# Shaping a minibinder against a Bdellovibrionales protein

The target is an organic solvent tolerance-like N-terminal domain-containing protein from an unclassified Bdellovibrionales bacterium, and the sequence shown may be just one domain of it. The site combines exposed strand surface with neighbouring loops, one rich in glycine and proline. The binder is a helical protein of 78 residues. All structures and outcomes here come from computation, and none is measured in an experiment.

Target sequence: MKKLFFIISLLTISTLTLAQTQSVLVDCRPAWGPMGGSIVTLKGDLDLTDLDTGAKQAEGELMVIISDAMDGIILNQTAQFVGQYENIDGKASATVDTTINGVDVVAKINFSDKNLSRLEYKGRSHRMNCAK

Starting binder sequence: DDEFYRLIDRFIDLVDEGRSEEAREVFREIARAARDFSERDIRYLIAFFKSYFIGNPEWQRFAVEVLEEVREEKRAAQ

In silico complex, binder last:
Amino acid sequence: MKKLFFIISLLTISTLTLAQTQSVLVDCRPAWGPMGGSIVTLKGDLDLTDLDTGAKQAEGELMVIISDAMDGIILNQTAQFVGQYENIDGKASATVDTTINGVDVVAKINFSDKNLSRLEYKGRSHRMNCAK
Amino acid sequence: DDEFYRLIDRFIDLVDEGRSEEAREVFREIARAARDFSERDIRYLIAFFKSYFIGNPEWQRFAVEVLEEVREEKRAAQ
């Protein structure tokens, strides 16, 4: 038993439930786009857990910073994000969210494609690059 | 695709590949192109790369210093 992935034994121990957790680094940097776009950083660790129900949980403490050159810092908080992850054809992604000052913050993280990650805040979708 | 956008993409790729001297040369091309930008646009580039290089102080210092030099040169020319 040398890996933390889903390959742990699925032996027929009907009353024993095994959850497997691995930690992944979230290192989302600003994505380049039109001049004057928002500048987003999302950093921290997510714990990915395969639950016995088949659910794929993601949770962790992430620092989120949103700013632009005109308005300065719009959001700068560290918070516990919770949600789910997928791994489809070796391509990992997570959708996690939190509430900061009564406002939902949703992070759609794609670890494979530099163009697919978004941070949603106050009705706006901000591009970020989370690809490794 | 905008030629400037391609320079930004190339710089980011070279940094990620650890090709530091080539990345520095491309960033100097970016800075040369930025001489034609407005003060507001140069401030945006500075903010972008300052944030992009959080946790990498050597690259952050390099990128910010090169772009601040562009601002200084433009102000001195007025």
């Amino acid at each position: 038993m040398k890996k933390l992935f889903f390959i742990i034994s699925l032996l027929t121990i009907s009353t024993l439930t095994l959850a497997q957790t691995q930690s992944v680094l979230v290192d989302c940097r600003p994505a380049w786009g039109p001049m004057g776009g928002s500048i987003v950083t999302l950093k921290g660790d997510l714990d990915l857990t395969d639950l016995d129900t088949g659910a794929k949980q993601a949770e962790g403490e992430l620092m989120v910073i949103i700013s632009d050159a005109m308005d300065g810092i719009i959001l700068n908080q560290t918070a516990q994000f919770v949600g789910q992850y997928e791994n489809i054809d070796g391509k990992a992604s997570a959708t996690v969210d939190t509430t900061i000052n009564g406002v939902d913050v949703v992070a759609k993280i794609n670890f494979s494609d530099k163009n697919l990650s978004r941070l949603e805040y106050k009705g706006r979708s901000h591009r970020m690059n989370c690809a490794k | 695709d905008d030629e400037f956008y391609r320079l930004i993409d190339r710089f980011i790729d070279l940094v990620d590949e650890g090709r530091s001297e080539e990345a520095r040369e491309v960033f100097r091309e970016i800075a040369r192109a930025a001489r034609d930008f407005s003060e507001r646009d140069i401030r945006y580039l500075i903010a972008f790369f300052k944030s992009y290089f959080i946790g990498n102080p050597e690259w952050q210092r390099f990128a910010v210093e090169v772009l601040e030099e562009v601002r200084e040169e433009k102000r001195a020319a007025q």

At the start, the binder's third helix lays Y44, L45 and F48 against the target loop running from P30 to G37, with Y44 and F48 also reaching target I39. Binder S51, Y52 and I54 meet the target's strands at T41, R29 and K43, respectively. From the first helix, binder F4, Y5 and I8 gather around target W32, while D9 and D16 form salt bridges with target K114 and R29.

Each round alters the parent sequence, meaning the best design so far, and is judged against it. Substitutions always refer to the binder.

## Round 1: I54V

What is the verdict on I54V? It is predicted to be detrimental.

In a binder loop, I54 rests against target K43. Valine, one carbon smaller, meets target M63 instead. Elsewhere, binder Y44 loses contact with target W32, and binder F48 with target I39, so the shorter side chain may unsettle packing beyond its own position.

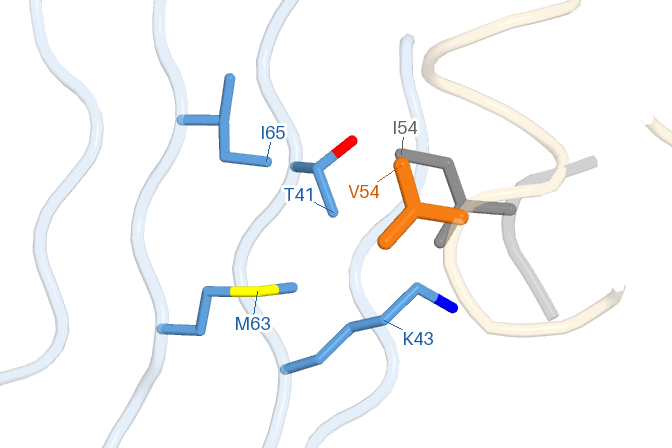
I54V with target T41, K43, M63 and I65; in the close-ups, the old side chain is gray, the new one orange and the target's residues blue. Throughout, dashed lines are the polar contacts of just the one model drawn; the description keeps to bonds found in a majority of the models.

## Round 2: F48G+I54T

If you try F48G+I54T, what outcome would you anticipate? A decline in predicted binding.

The ring of binder F48 covers target P30, A31, W32 and I39, a patch that glycine hardly reaches. Binder T54 trades target K43 for M63 and I65, and binder D16 ends up near the like charge of target D27. Losing the ring is a plausible cause, but the two substitutions cannot be separated here.

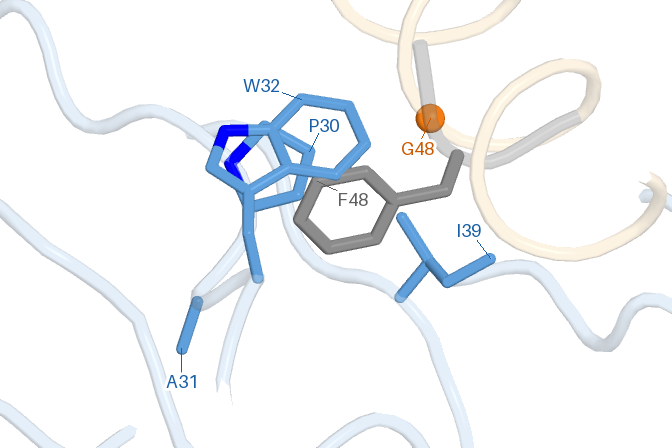
F48G with target P30, A31, W32 and I39.

## Round 3: R40L+F48I

Is R40L+F48I predicted to be the better binder? No, it is predicted to be far worse.

Binder R40 lies against target M70, whereas leucine finds no lasting partner. Binder I48 keeps target W32 and I39 but gives up P30 and A31. The binder shifts, gaining salt bridges to target R29 while F37 and D41 leave target M35. The new charge pairs apparently cannot replace the lost packing.

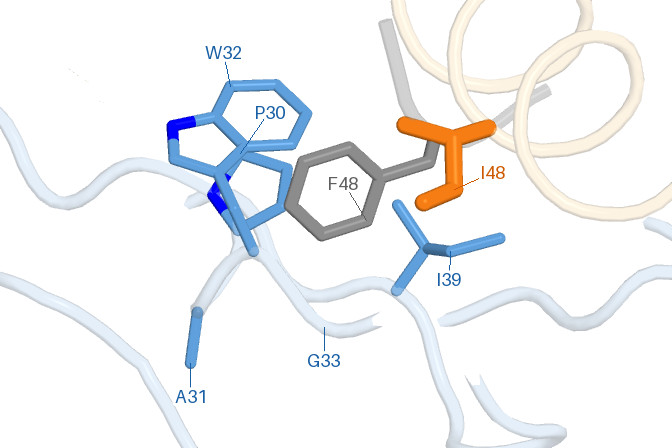
F48I with target P30, A31, W32, G33 and I39.

## Round 4: Y44F

Is Y44F expected to improve on the parent sequence? No, it is a predicted step backward.

Phenylalanine keeps all the packing of binder Y44, against target W32, M35, G36, G37, I39 and A69. Only the hydroxyl goes, and with it a hydrogen bond to the backbone of target G37. Glycine leaves its backbone accessible, and this bond likely helps anchor the ring to the loop.

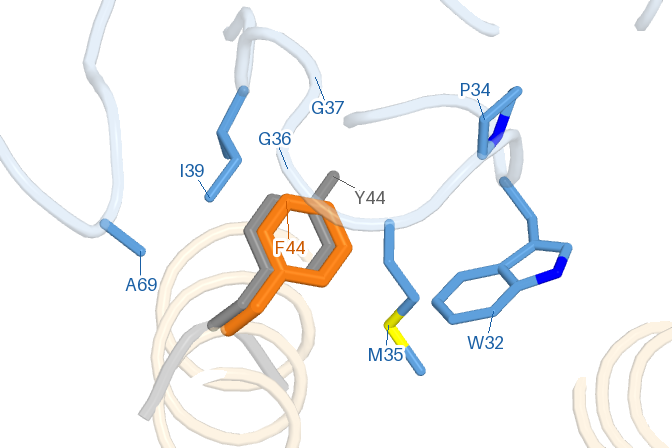
Y44F with target W32, P34, M35, G36, G37, I39 and A69.

## Round 5: R43V+Y52W

And the verdict on R43V+Y52W? Detrimental, according to the prediction.

Binder position 43 only grazes the target with either side chain. Binder W52 lies on target R29 and P30 as tyrosine does, but lacks its hydrogen bond to R29. Binder Y44 also loses target W32 and its bond to G37, and binder F48 loses target A31. These knock-on losses may explain the decline, though neither substitution can be singled out.

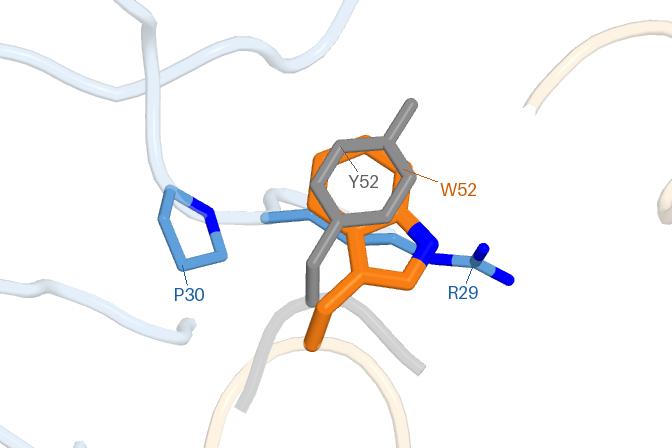
Y52W with target R29 and P30.

## Round 6: R43F

What would you expect from R43F? Weaker predicted binding.

Binder R43 merely brushes target A69, and phenylalanine makes proper contact with it. Meanwhile, binder F48 loses target I39. A gain at the rim seems to be a poor trade for packing at the centre.

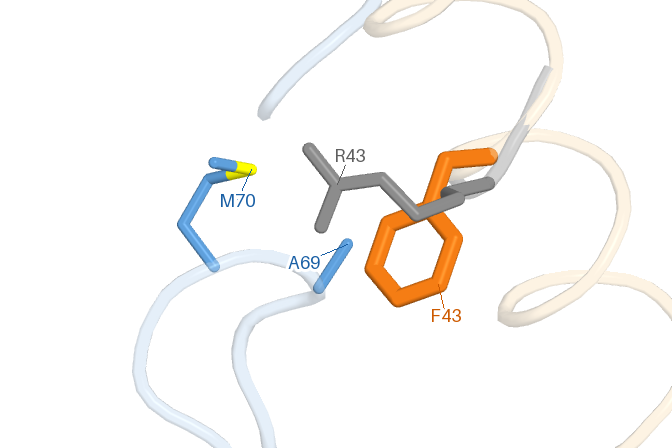
R43F with target A69 and M70.

## Round 7: R40W

Does R40W make a better binder? No, the two designs are predicted to be comparable.

Both arginine and tryptophan at binder position 40 lie against target M70. Either offers a long or broad surface for methionine to rest on, so the charge appears to be unnecessary. The parent sequence keeps R40.

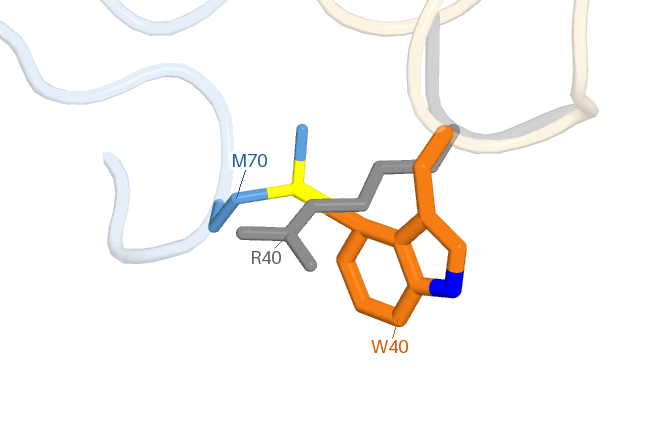
R40W with target M70.

## Round 8: Y52D

Would Y52D be an advance on the parent sequence? No, it is predicted to be a large step backward.

Binder Y52 covers target R29 and P30 and hydrogen-bonds to R29. Aspartate might seem a natural partner for arginine, yet the variant has no reliably modelled placement on the target. A short, charged side chain probably cannot supply the packing needed here.

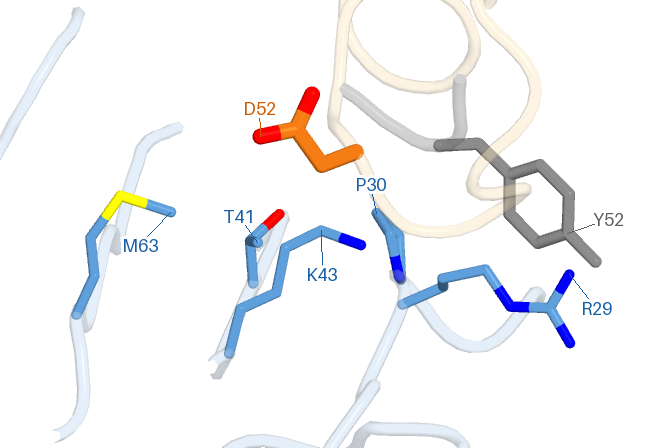
Y52D, laid onto the earlier design's pose, with target R29, P30, T41, K43 and M63.

## Round 9: F48L

What is the verdict on F48L? The predicted effect is detrimental.

Leucine keeps target W32 and I39 but misses the ring's contacts with P30 and A31. The binder moves, and its F4, Y44 and L45 all lose target W32, although its first helix gains polar contacts. Hydrophobicity alone seems insufficient, and the ring's broad, flat shape probably matters.

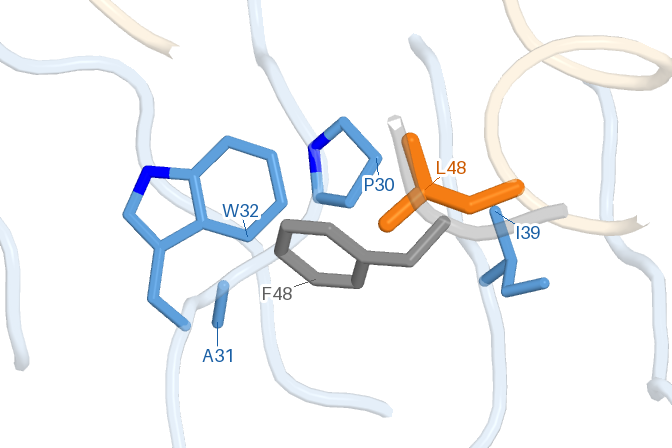
F48L with target P30, A31, W32 and I39.

## Round 10: S51T

If you try S51T, what should happen to binding? A steep decline is predicted.

Binder S51 hydrogen-bonds to target T41. Threonine keeps a hydroxyl and adds just one methyl group, but the complex can no longer be modelled with confidence. There are no new contacts to read, so crowding by the branched side chain is only a possible explanation.

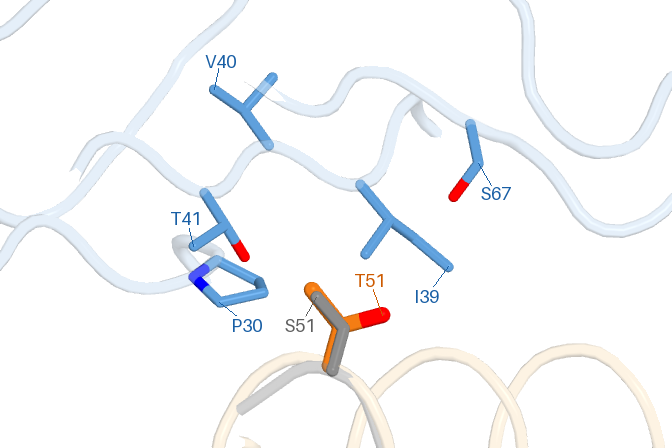
S51T, laid onto the earlier design's pose, with target P30, I39, V40, T41 and S67.

## Round 11: I8L+F48E

Is I8L+F48E predicted to bind better? No, it is predicted to bind far worse.

In the parent sequence, binder I8 and F48 both touch target W32. The variant finds no dependable position on the target. Placing a carboxylate on this largely nonpolar patch is likely costly, although I8L may contribute too.

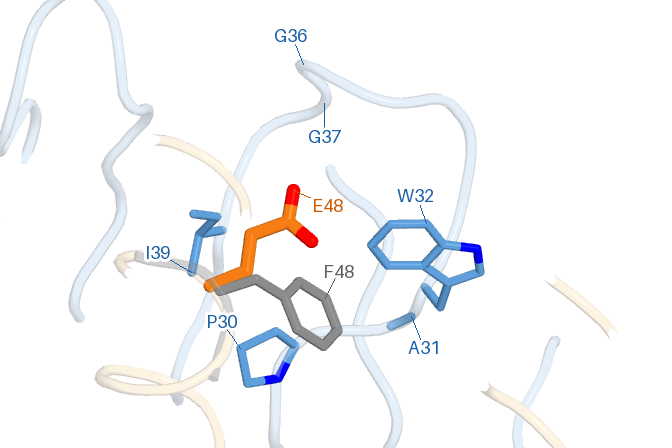
F48E, laid onto the earlier design's pose, with target P30, A31, W32, G36, G37 and I39.

## Round 12: I54L

Is I54L expected to surpass the parent sequence? Yes, it is a predicted improvement.

Leucine stays against target K43, which valine and threonine both leave. Binder S51 gains contact with target P30 and binder D13 pairs with target K114, while binder Y44 lets go of target A69. Leucine branches farther from the backbone than the other three residues, which may suit this loop and the long lysine side chain. I54L joins the parent sequence.

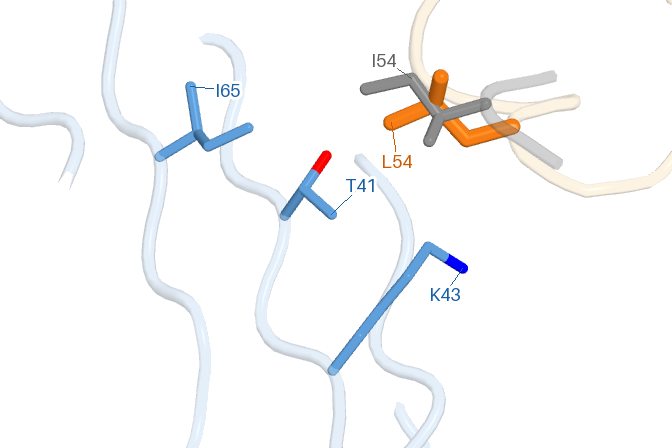
I54L with target T41, K43 and I65.

## Round 13: Y44F+L45M

What is the verdict on Y44F+L45M? It is computed to be detrimental.

Binder F44 regains target A69 but again lacks the hydrogen bond to target G37. Binder L45 touches both target W32 and M35, whereas methionine keeps only M35. The result agrees with round 4, and the separate effect of L45M is unknown.

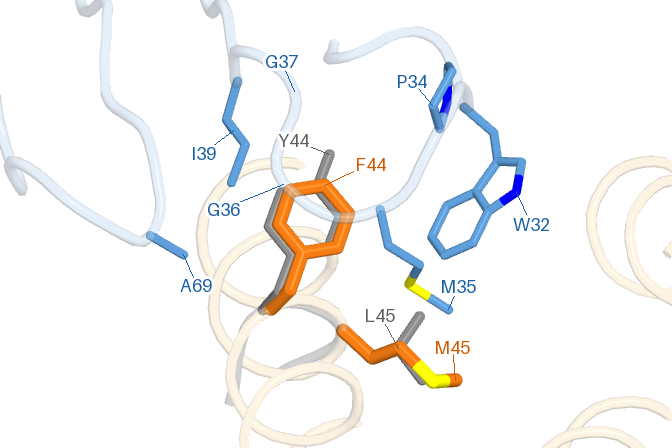
Y44F+L45M with target W32, P34, M35, G36, G37, I39 and A69.

## Round 14: Y5A+S51A

What would you anticipate from Y5A+S51A? An improvement in predicted binding.

Binder A5 gives up most of tyrosine's contact with target W32. Binder A51 stays on target P30 but cannot hydrogen-bond to target T41. These losses do not explain the gain. Alanine favors helices, and a small residue at 51 would fit the threonine result, but neither substitution is tested alone. Both enter the parent sequence.

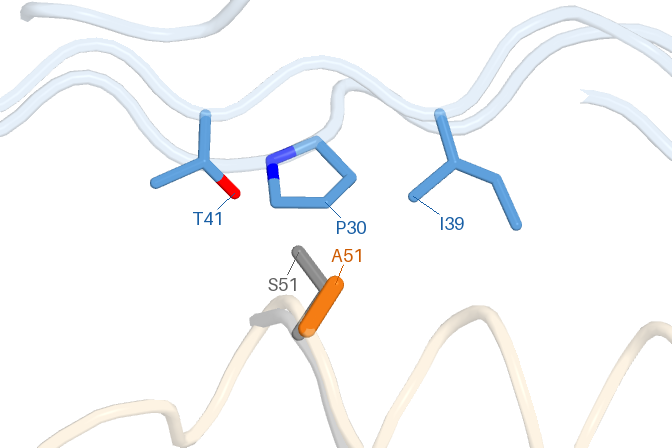
S51A with target P30, I39 and T41.

## Round 15: F4I+D9E

Is F4I+D9E the better binder? No, it is predicted to be comparable.

Binder I4 loses most of phenylalanine's packing on target W32. Binder D9 by now scarcely reaches target K114, and the longer glutamate restores the salt bridge. The effects may cancel, or both may be minor. Neither substitution is kept.

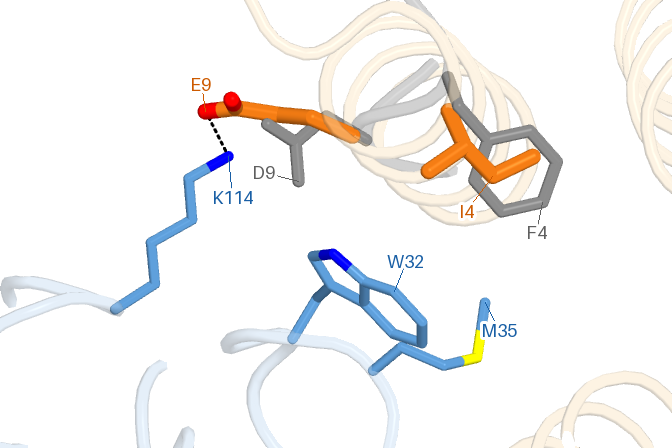
F4I+D9E with target W32, M35 and K114.

## Round 16: F48V

Would F48V improve on the parent sequence? No, the prediction is a major step backward.

With valine replacing the ring that spans target P30, A31, W32 and I39, no convincing complex emerges. Size is unlikely to be the whole story, since the glycine variant still docks. Valine's branching next to the backbone, shared with isoleucine, may also sit badly in this helix.

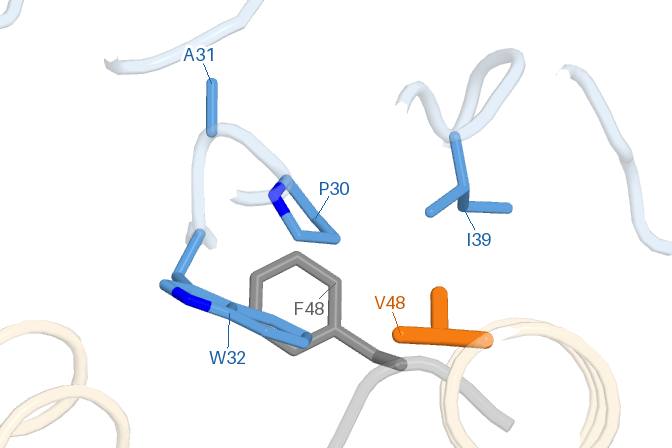
F48V with target P30, A31, W32 and I39.

## Round 17: Y52L

And the verdict on Y52L? It is predicted to be neutral.

In this parent sequence, binder Y52 lies on target R29 and P30 without a hydrogen bond. Leucine keeps only R29, while binder Y44 picks up target A69 and binder L54 picks up target T41. Set beside aspartate, this suggests that nonpolar contact along the arginine matters more than charge pairing. Y52 stays.

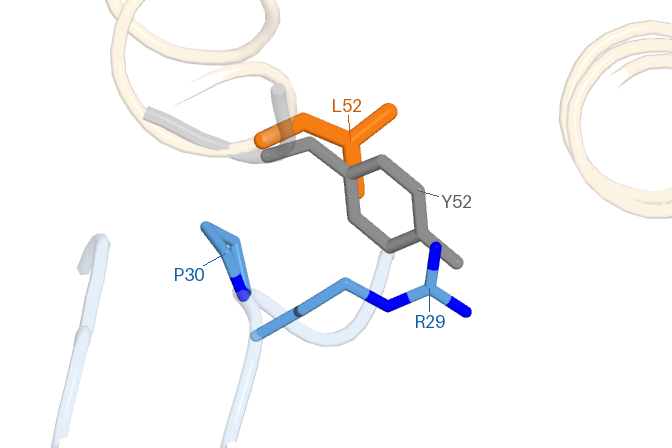
Y52L with target R29 and P30.

## The resulting design

The best design is that of round 14, carrying Y5A+S51A+I54L. It is predicted to bind far better than the starting binder, and its interface is modelled with confidence.

Final binder sequence: DDEFARLIDRFIDLVDEGRSEEAREVFREIARAARDFSERDIRYLIAFFKAYFLGNPEWQRFAVEVLEEVREEKRAAQ

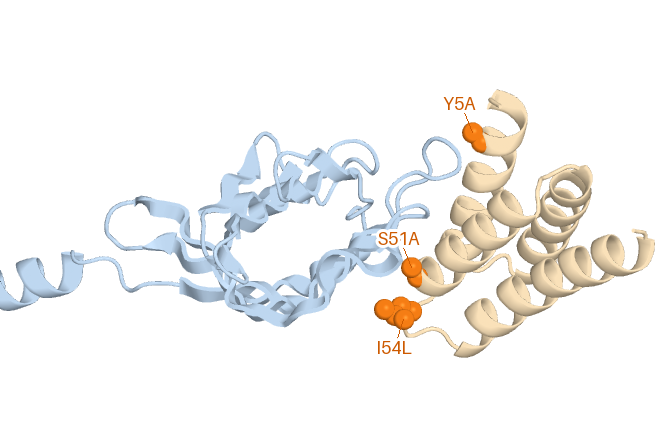
The whole final complex, with the target pale blue, the binder pale orange and the side chains that differ from the start as orange spheres.

## What this target wants from a binder

The predictions favor close packing around the target's P30 to G37 loop and I39, carried chiefly by binder positions 44 and 48. Position 48 does best with phenylalanine, as every variant replacing it falls behind. Position 44 favors tyrosine, whose hydroxyl reaches the backbone of target G37. Binder F4, I8 and L45 add packing on target W32, and binder F37, D41 and L45 meet target M35, though none of these is tested alone.

Toward the strands, the predictions favor a small residue at binder position 51, tyrosine or leucine at 52 against target R29, and leucine at 54 against target K43. Binder position 40 accepts arginine or tryptophan, and position 5 needs no ring, at least alongside A51.

They argue against threonine at binder position 51, aspartate at 52, valine at 54 and phenylalanine at 43. Above all, they discourage trading central packing for extra salt bridges or contacts at the rim.